Engineer: This site on a Bacteroidales maltose O-acetyltransferase is mostly loops, mixing charged side chains and exposed backbone with small nonpolar patches. A nanobody has to cover those patches while giving partners to the polar groups it takes out of water.

The target sequence is: MGRNCQISWRAVIDRANPKGIHIGDNTRIALEALIIAHDYSRGTHMWCDTYIGHHCVIGGRAIILPGVTLGNHVFVGAGSVVTKSFPDNCLIAGNPARIIRTGIEISDKTQIIKSGELIKNRASVQ

The starting nanobody is: EVQLVESGGGLVQPGGSLRLSCAASGFTFSSYIMSWVRQAPGKGLEWIGRILGSGITKYNPSLKSLVTISRDNSKNTLYLQMNSLRAEDTATYYCAREDPESDEDGVDGLDYWGQGTTVTVSS

A model of the two together, with the target as the first chain:
């Protein structure tokens, strides 16, 4: 667990595999967020390492699936389900979560201080 | 256009060390998660690990005592340091870029690959 984190007492951080939970400095984990580092449905690979970097915000009721790596300065929108890894400096949201903004920065007080650029249309070119 | 070029492969004795490099161009390197993957002769692809622009790493658990992944964003270069090499580490080593827009994680989420550099561990 990193320094200066703000973790809601109602957040659920994996108690079955605590060594698999890696959270950086100045990260906020909001009410009822669920951060998992095990998956009994995986059989012999049920223990995972789940990474959340520094200066992150995990929004209320967001779910971080086992084995996900999130970079630094990542904002996870409330209610999102994060099913894969995401790079630094992005705002992600949805179920499954997708990048909404790139180039964001988050302060030591867990506030967005650079909004970055909006990626509104993610449709593939045909 | 995205290009990834590995170098630094060659013949190395058992117990030796080797550092591989991957020169990246055609994209904002520091914004992408990068991976190393290897393929031993006659075998499938084996994911080695990944590194984020910030330096956060994650490794294949079976290899993590053997390897260190690093990057120099000012030089657009990805590195793989390998130590205590054994004959079973003989493989072609690839650097690859993770697609942030893919729904896949791991090897299936890699959109651009280098051509590979061959490492042979032999007496």
């Amino acid at each position: 667990m990193g320094r200066n984190c703000q973790i809601s007492w109602r957040a659920v951080i994996d108690r079955a595999n605590p060594k698999g939970i890696h959270i950086g400095d100045n990260t906020r984990i909001a009410l009822e967020a669920l951060i998992i580092a095990h998956d009994y449905s995986r059989g012999t690979h049920m223990w995972c390492d789940t990474y959340i970097g520094h200066h992150c915000v995990i929004g209320g009721r967001a779910i971080i699936l086992p084995g996900v790596t999130l970079g630094n300065h990542v904002f996870v929108g409330a209610g999102s389900v994060v099913t894969k890894s995401f790079p630094d400096n992005c705002l992600i949201a949805g179920n499954p979560a997708r990048i909404i903004r790139t180039g964001i920065e988050i302060s030591d007080k867990t506030q967005i201080i650079k909004s970055g650029e909006l990626i509104k249309n993610r449709a593939s070119v045909q | 256009e995205v290009q990834l070029v590995e170098s630094g492969g060659g013949l190395v004795q058992p117990g030796g060390s080797l550092r591989l490099s991957c020169a990246a161009s055609g994209f904002t390197f520091s914004s992408y998660i990068m991976s190393w993957v290897r393929q031993a002769p006659g075998k499938g692809l084996e994911w080695i690990g990944r590194i984020l622009g910030s330096g956060i790493t994650k490794y294949n658990p079976s290899l993590k005592s053997l390897v260190t992944i690093s990057r120099d964003n000012s030089k657009n270069t990805l590195y793989l340091q390998m130590n205590s090499l054994r004959a079973e580490d003989t493989a072609t080593y690839y650097c690859a870029r993770e697609d942030p827009e893919s729904d896949e994680d791991g090897v299936d989420g890699l959109d651009y690959w280098g051509q590979g550099t061959t490492v042979t561990v032999s007496s």

Analyst: None of these binders has been made or assayed, so structures and outcomes alike are predictions. Numbering runs sequentially along each chain and follows no antibody scheme. Each mutant is built on and compared with the incumbent, the best design so far.

Engineer: What does I56→T do in the binder's CDR2?

Analyst: It brings a large predicted loss. I56 rests against the target's G71, and with threonine the model finds no reliable placement for the binder. Glycine leaves its backbone accessible, and a shorter, more polar side chain may cover it poorly.

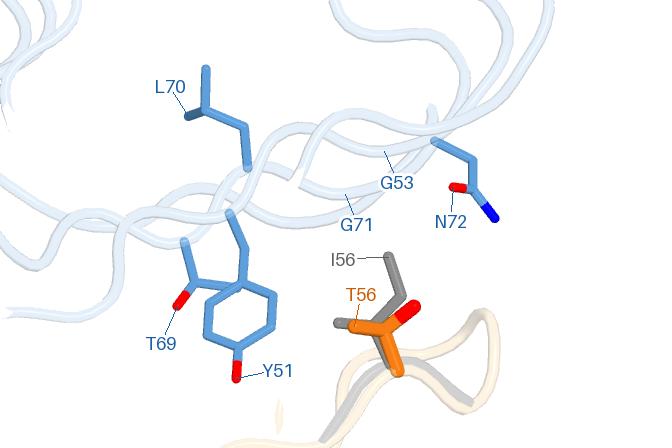
I56→T laid onto the incumbent's pose near target Y51, T69 and G71, with the old side chain gray, the new one orange and target residues blue. Throughout, dashed lines are the polar contacts of just the one model drawn; the description keeps to bonds found in a majority of the models.

Engineer: And I56→A?

Analyst: This mutant also underperforms badly in silico. Its docking is uncertain, but a lone methyl group probably cannot fill the space isoleucine occupies over the target's G71.

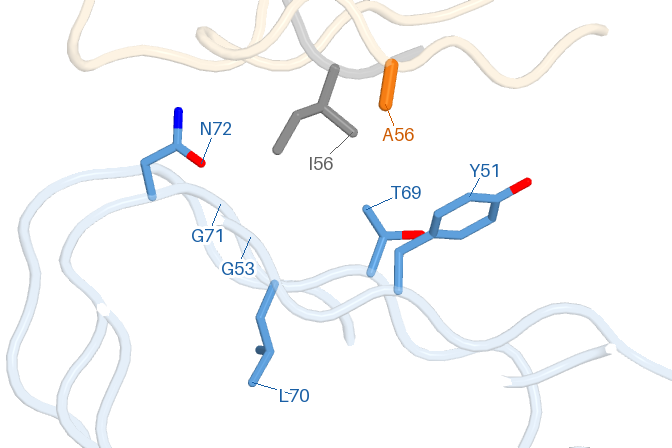
I56→A beside target Y51, T69 and G71.

Engineer: What about P100→M/D105→R in CDR3?

Analyst: The pair is predicted to destabilize the complex severely. In the incumbent, the P100 backbone hydrogen-bonds to the target's K84, while D105 lies against that lysine and bonds to both backbone and side chain of the target's S85. The mutant has no dependable pose. Arginine's side chain cannot accept hydrogen bonds as aspartate does and may repel the lysine, though either edit could be responsible.

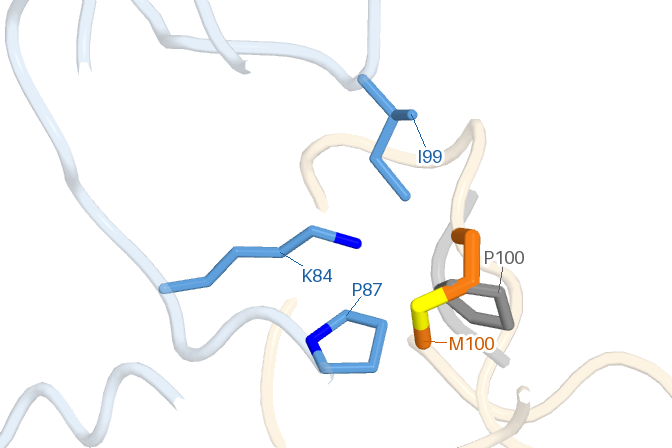
P100→M with target K84, P87 and I99.

Engineer: How does P100→Q/E101→Q fare in the same loop?

Analyst: It is less likely to bind, by the model. Beforehand, P100 makes its backbone bond to target K84 and E101 only grazes target R122; afterwards, the contacts are too uncertain to read. Losing proline's rigidity or glutamate's charge might matter, and this mutant cannot separate the two.

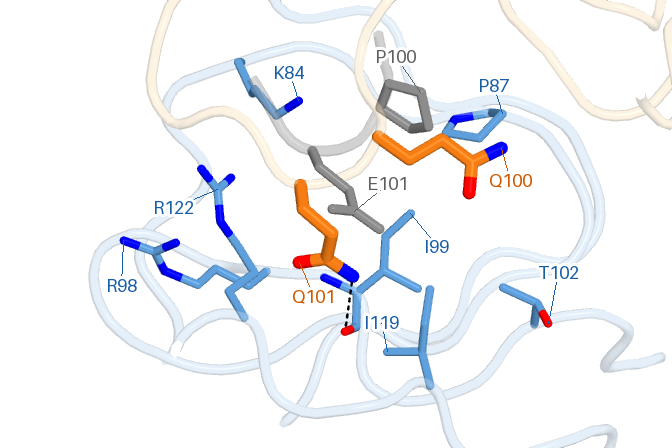
P100→Q/E101→Q near target K84, R98 and R122.

Engineer: What happens with D103→A, also in CDR3?

Analyst: Binding is predicted to be much weaker. D103 forms a salt bridge with R98 on a target strand, which alanine cannot make, and the mutant's position is unresolved. Whether the missing charge is the cause remains open.

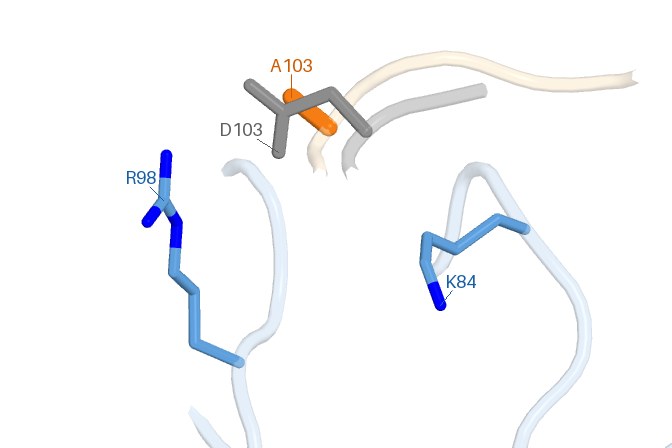
D103→A with target K84 and R98.

Engineer: Back in CDR2, what about I56→N?

Analyst: That is another large predicted loss. Isoleucine's contact with target G71 gives way to a complex the model cannot settle. Asparagine is nearer isoleucine in size but polar, so the three substitutions together suggest a need for nonpolar bulk.

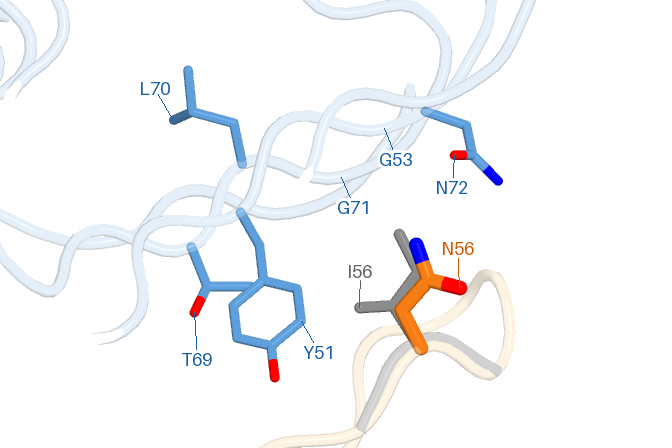
I56→N laid onto the incumbent's pose near target Y51, G71 and N72.

Engineer: And D103→P, still on the starting design?

Analyst: It outperforms the start in silico and becomes the incumbent. The salt bridge to target R98 disappears and proline merely brushes target K84, so the contacts don't explain the gain. The charge is evidently dispensable. Proline may hold the loop in a useful shape that alanine does not.

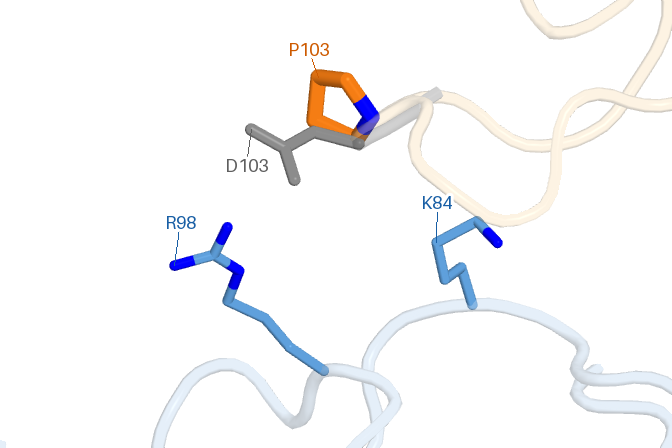
D103→P with target K84 and R98.

Engineer: With P103 carried forward, what does S31→L/D105→M do?

Analyst: The model makes it far less likely to bind. S31, in CDR1, only skims target P87, whereas D105 hydrogen-bonds to target S85. No trustworthy pose emerges. Methionine's inability to replace those bonds is a plausible cause, although the edits are not isolated here.

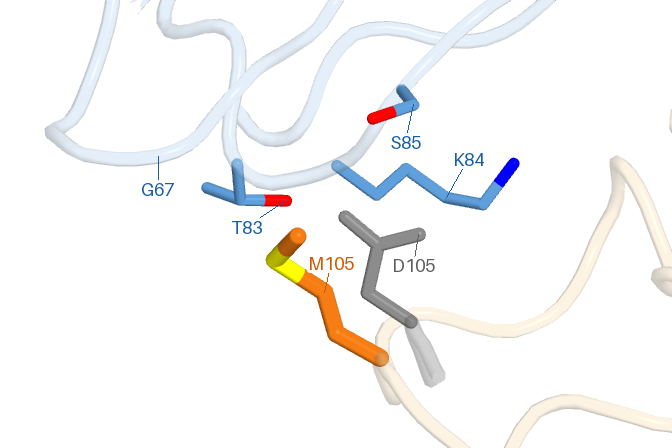
D105→M near target T83, K84 and S85.

Engineer: How about S31→L/R50→L, spanning CDR1 and CDR2?

Analyst: This is a predicted gain, and both edits are kept. L31 skims target P87 as serine does, and L50 gives up arginine's hydrogen bond to target S85 for a faint touch. Elsewhere, binder L52 gains packing against target P87, and binder E98 gains a salt bridge to target K84. Binder G53, S54 and K58 lose hydrogen bonds to target D88, N72 and D49, respectively.

Removing a long cation may let the binder reseat near the lysine, but neither edit can take sole credit. Since L31 is tolerated here, D105→M looks the likelier cause of the previous loss.

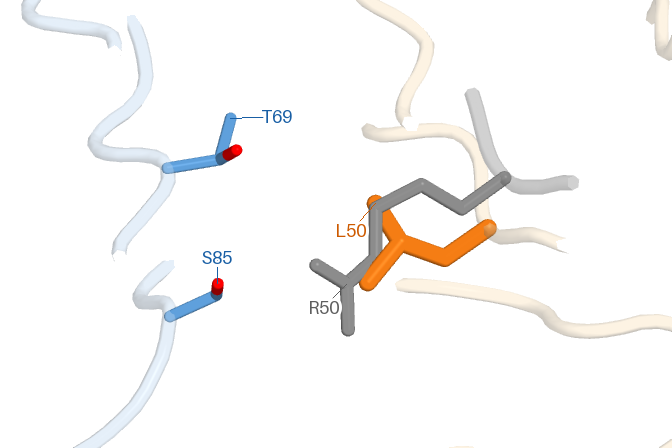
R50→L beside target T69 and S85.

Engineer: What comes of E98→Q/D99→N in the binder's CDR3?

Analyst: The mutant is predicted to bind more tightly and takes over as incumbent. Q98 trades the salt bridge with target K84 for packing against it and a hydrogen bond to the target's S85 backbone. N99 bonds through its own backbone to K84, which aspartate scarcely reaches. Binder P103 also comes to rest on target P96. Close fit and hydrogen bonding seem to serve this loop better than these two charges do.

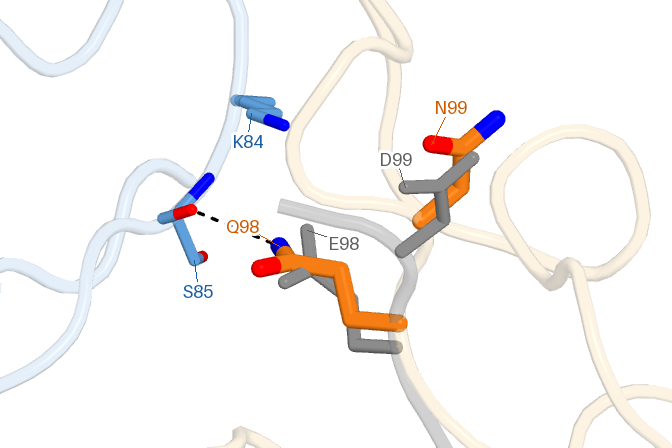
E98→Q/D99→N with target K84 and S85.

Engineer: And L50→S/N99→M on that background?

Analyst: It underperforms by a wide margin in silico. The incumbent's L50 lightly touches target S85 and its N99 backbone bonds to target K84, but the mutant cannot be placed with confidence. Neither side chain contacts the target much, so altered packing or loop shape within the binder is a possible explanation.

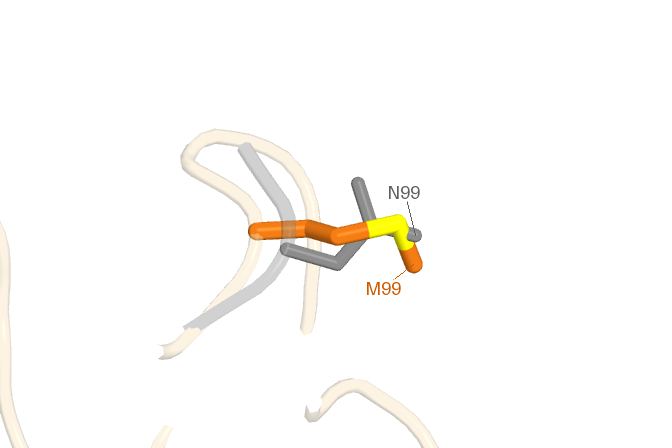
N99→M laid onto the incumbent's pose, with no target residue close enough to be drawn.

Engineer: What does P100→L/S102→I do in CDR3?

Analyst: The predicted loss is large. P100 and S102 both make backbone hydrogen bonds to target K84. In their place, L100 leans on target I99 and I102 hardly meets the lysine, while binder Q98 loses its packing there too. The bulkier side chains probably displace the backbone, and the new nonpolar contact does not appear to compensate.

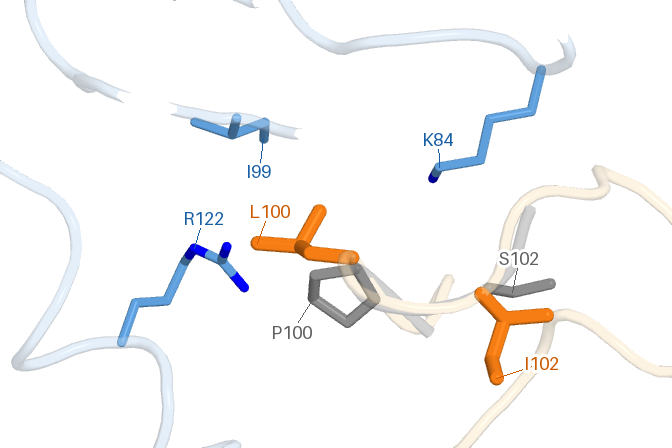
P100→L/S102→I near target K84, I99 and R122.

Engineer: What about E101→V, between those positions?

Analyst: It is predicted to bind more weakly. In this incumbent E101 forms a salt bridge with target R122, whereas valine sits against target A123. The ion pair seems worth more than that small nonpolar contact.

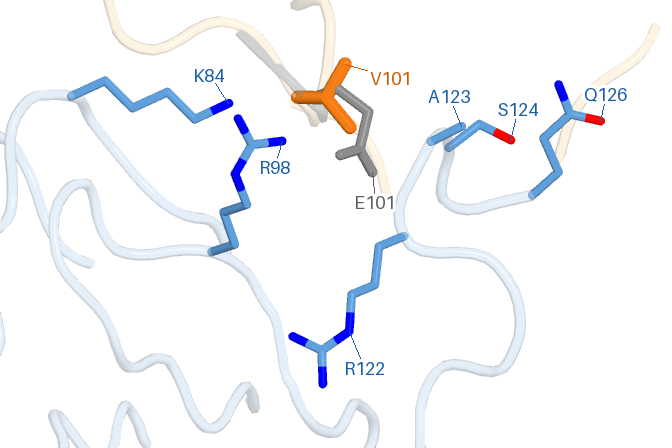
E101→V with target residues including R122 and A123.

Engineer: How does D105→L fare?

Analyst: It greatly destabilizes the modelled complex. D105 fits against target K84 and S85 and bonds to the serine's backbone and hydroxyl; with leucine, no credible pose is found. Leucine has a similar branched shape but no polar atoms in its side chain, so this single edit suggests that the carboxylate matters.

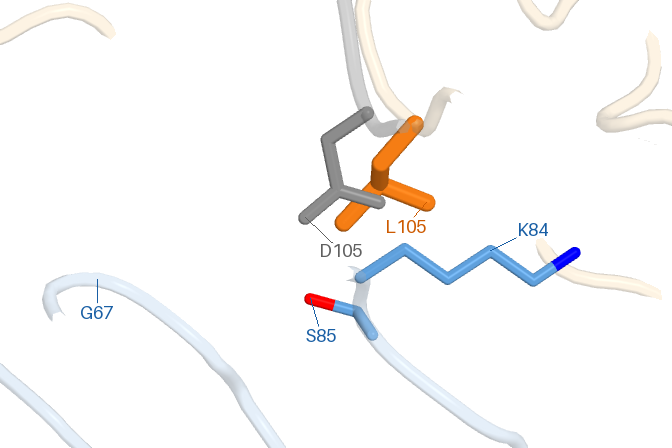
D105→L laid onto the incumbent's pose near target G67, K84 and S85.

Engineer: And P103→L?

Analyst: The edit is predicted to stabilize the complex and is kept. Like proline, leucine makes a backbone hydrogen bond to target T83 and lies against target P96, and binder S102 gains a further hydrogen bond to target K84. Proline's ring is therefore unnecessary on this background. Nonpolar bulk beyond alanine's may be what helps when aspartate's salt bridge is absent.

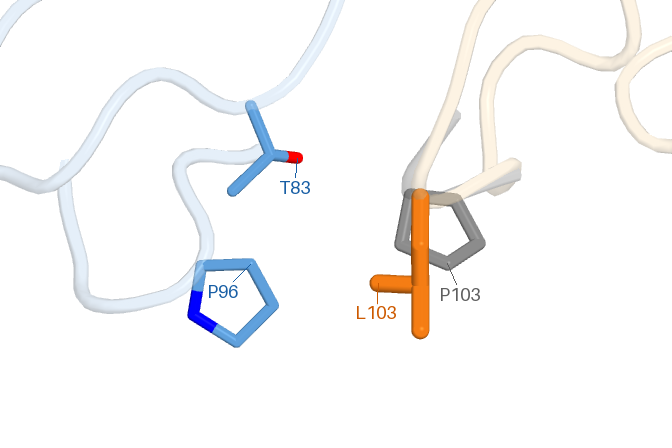
P103→L beside target T83 and P96.

Engineer: Which design is best overall?

Analyst: The one carrying S31→L/R50→L/E98→Q/D99→N/D103→L. It far outperforms the start in silico, and its interface is predicted with confidence.

Its sequence is: EVQLVESGGGLVQPGGSLRLSCAASGFTFSLYIMSWVRQAPGKGLEWIGLILGSGITKYNPSLKSLVTISRDNSKNTLYLQMNSLRAEDTATYYCARQNPESLEDGVDGLDYWGQGTTVTVSS

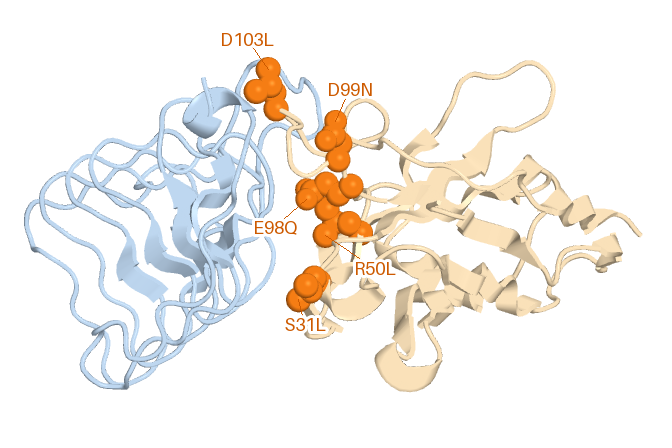
The whole final complex, with the target pale blue, the binder pale orange and side chains that differ from the start as orange spheres.

Engineer: So what does this target want from a binder?

Analyst: The predictions favor a CDR3 that hydrogen-bonds closely to the target's T83, K84 and S85. The binder does this with aspartate at 105, glutamine at 98, serine at 102 and the backbone of 99, 100, 102 and 103. They also favor leucine at 103 against target P96 and glutamate at 101 for target R122.

Outside CDR3, they favor nonpolar bulk at binder 56, whose isoleucine ends up against target Y51. Binder I33 and L52 cover the patch around target P87, while binder S54 and K58 bond to target D88 and the G67 backbone, though no mutant probes those four positions. The leucines at 31 and 50 are supported only as a pair, as are the amides at 98 and 99.

The predictions argue against small or polar residues at binder 56, alanine at 103, valine at 101 and giving up the carboxylate at 105. Every mutant replacing P100 also underperforms in silico, always alongside another edit, so keeping that proline is the cautious choice.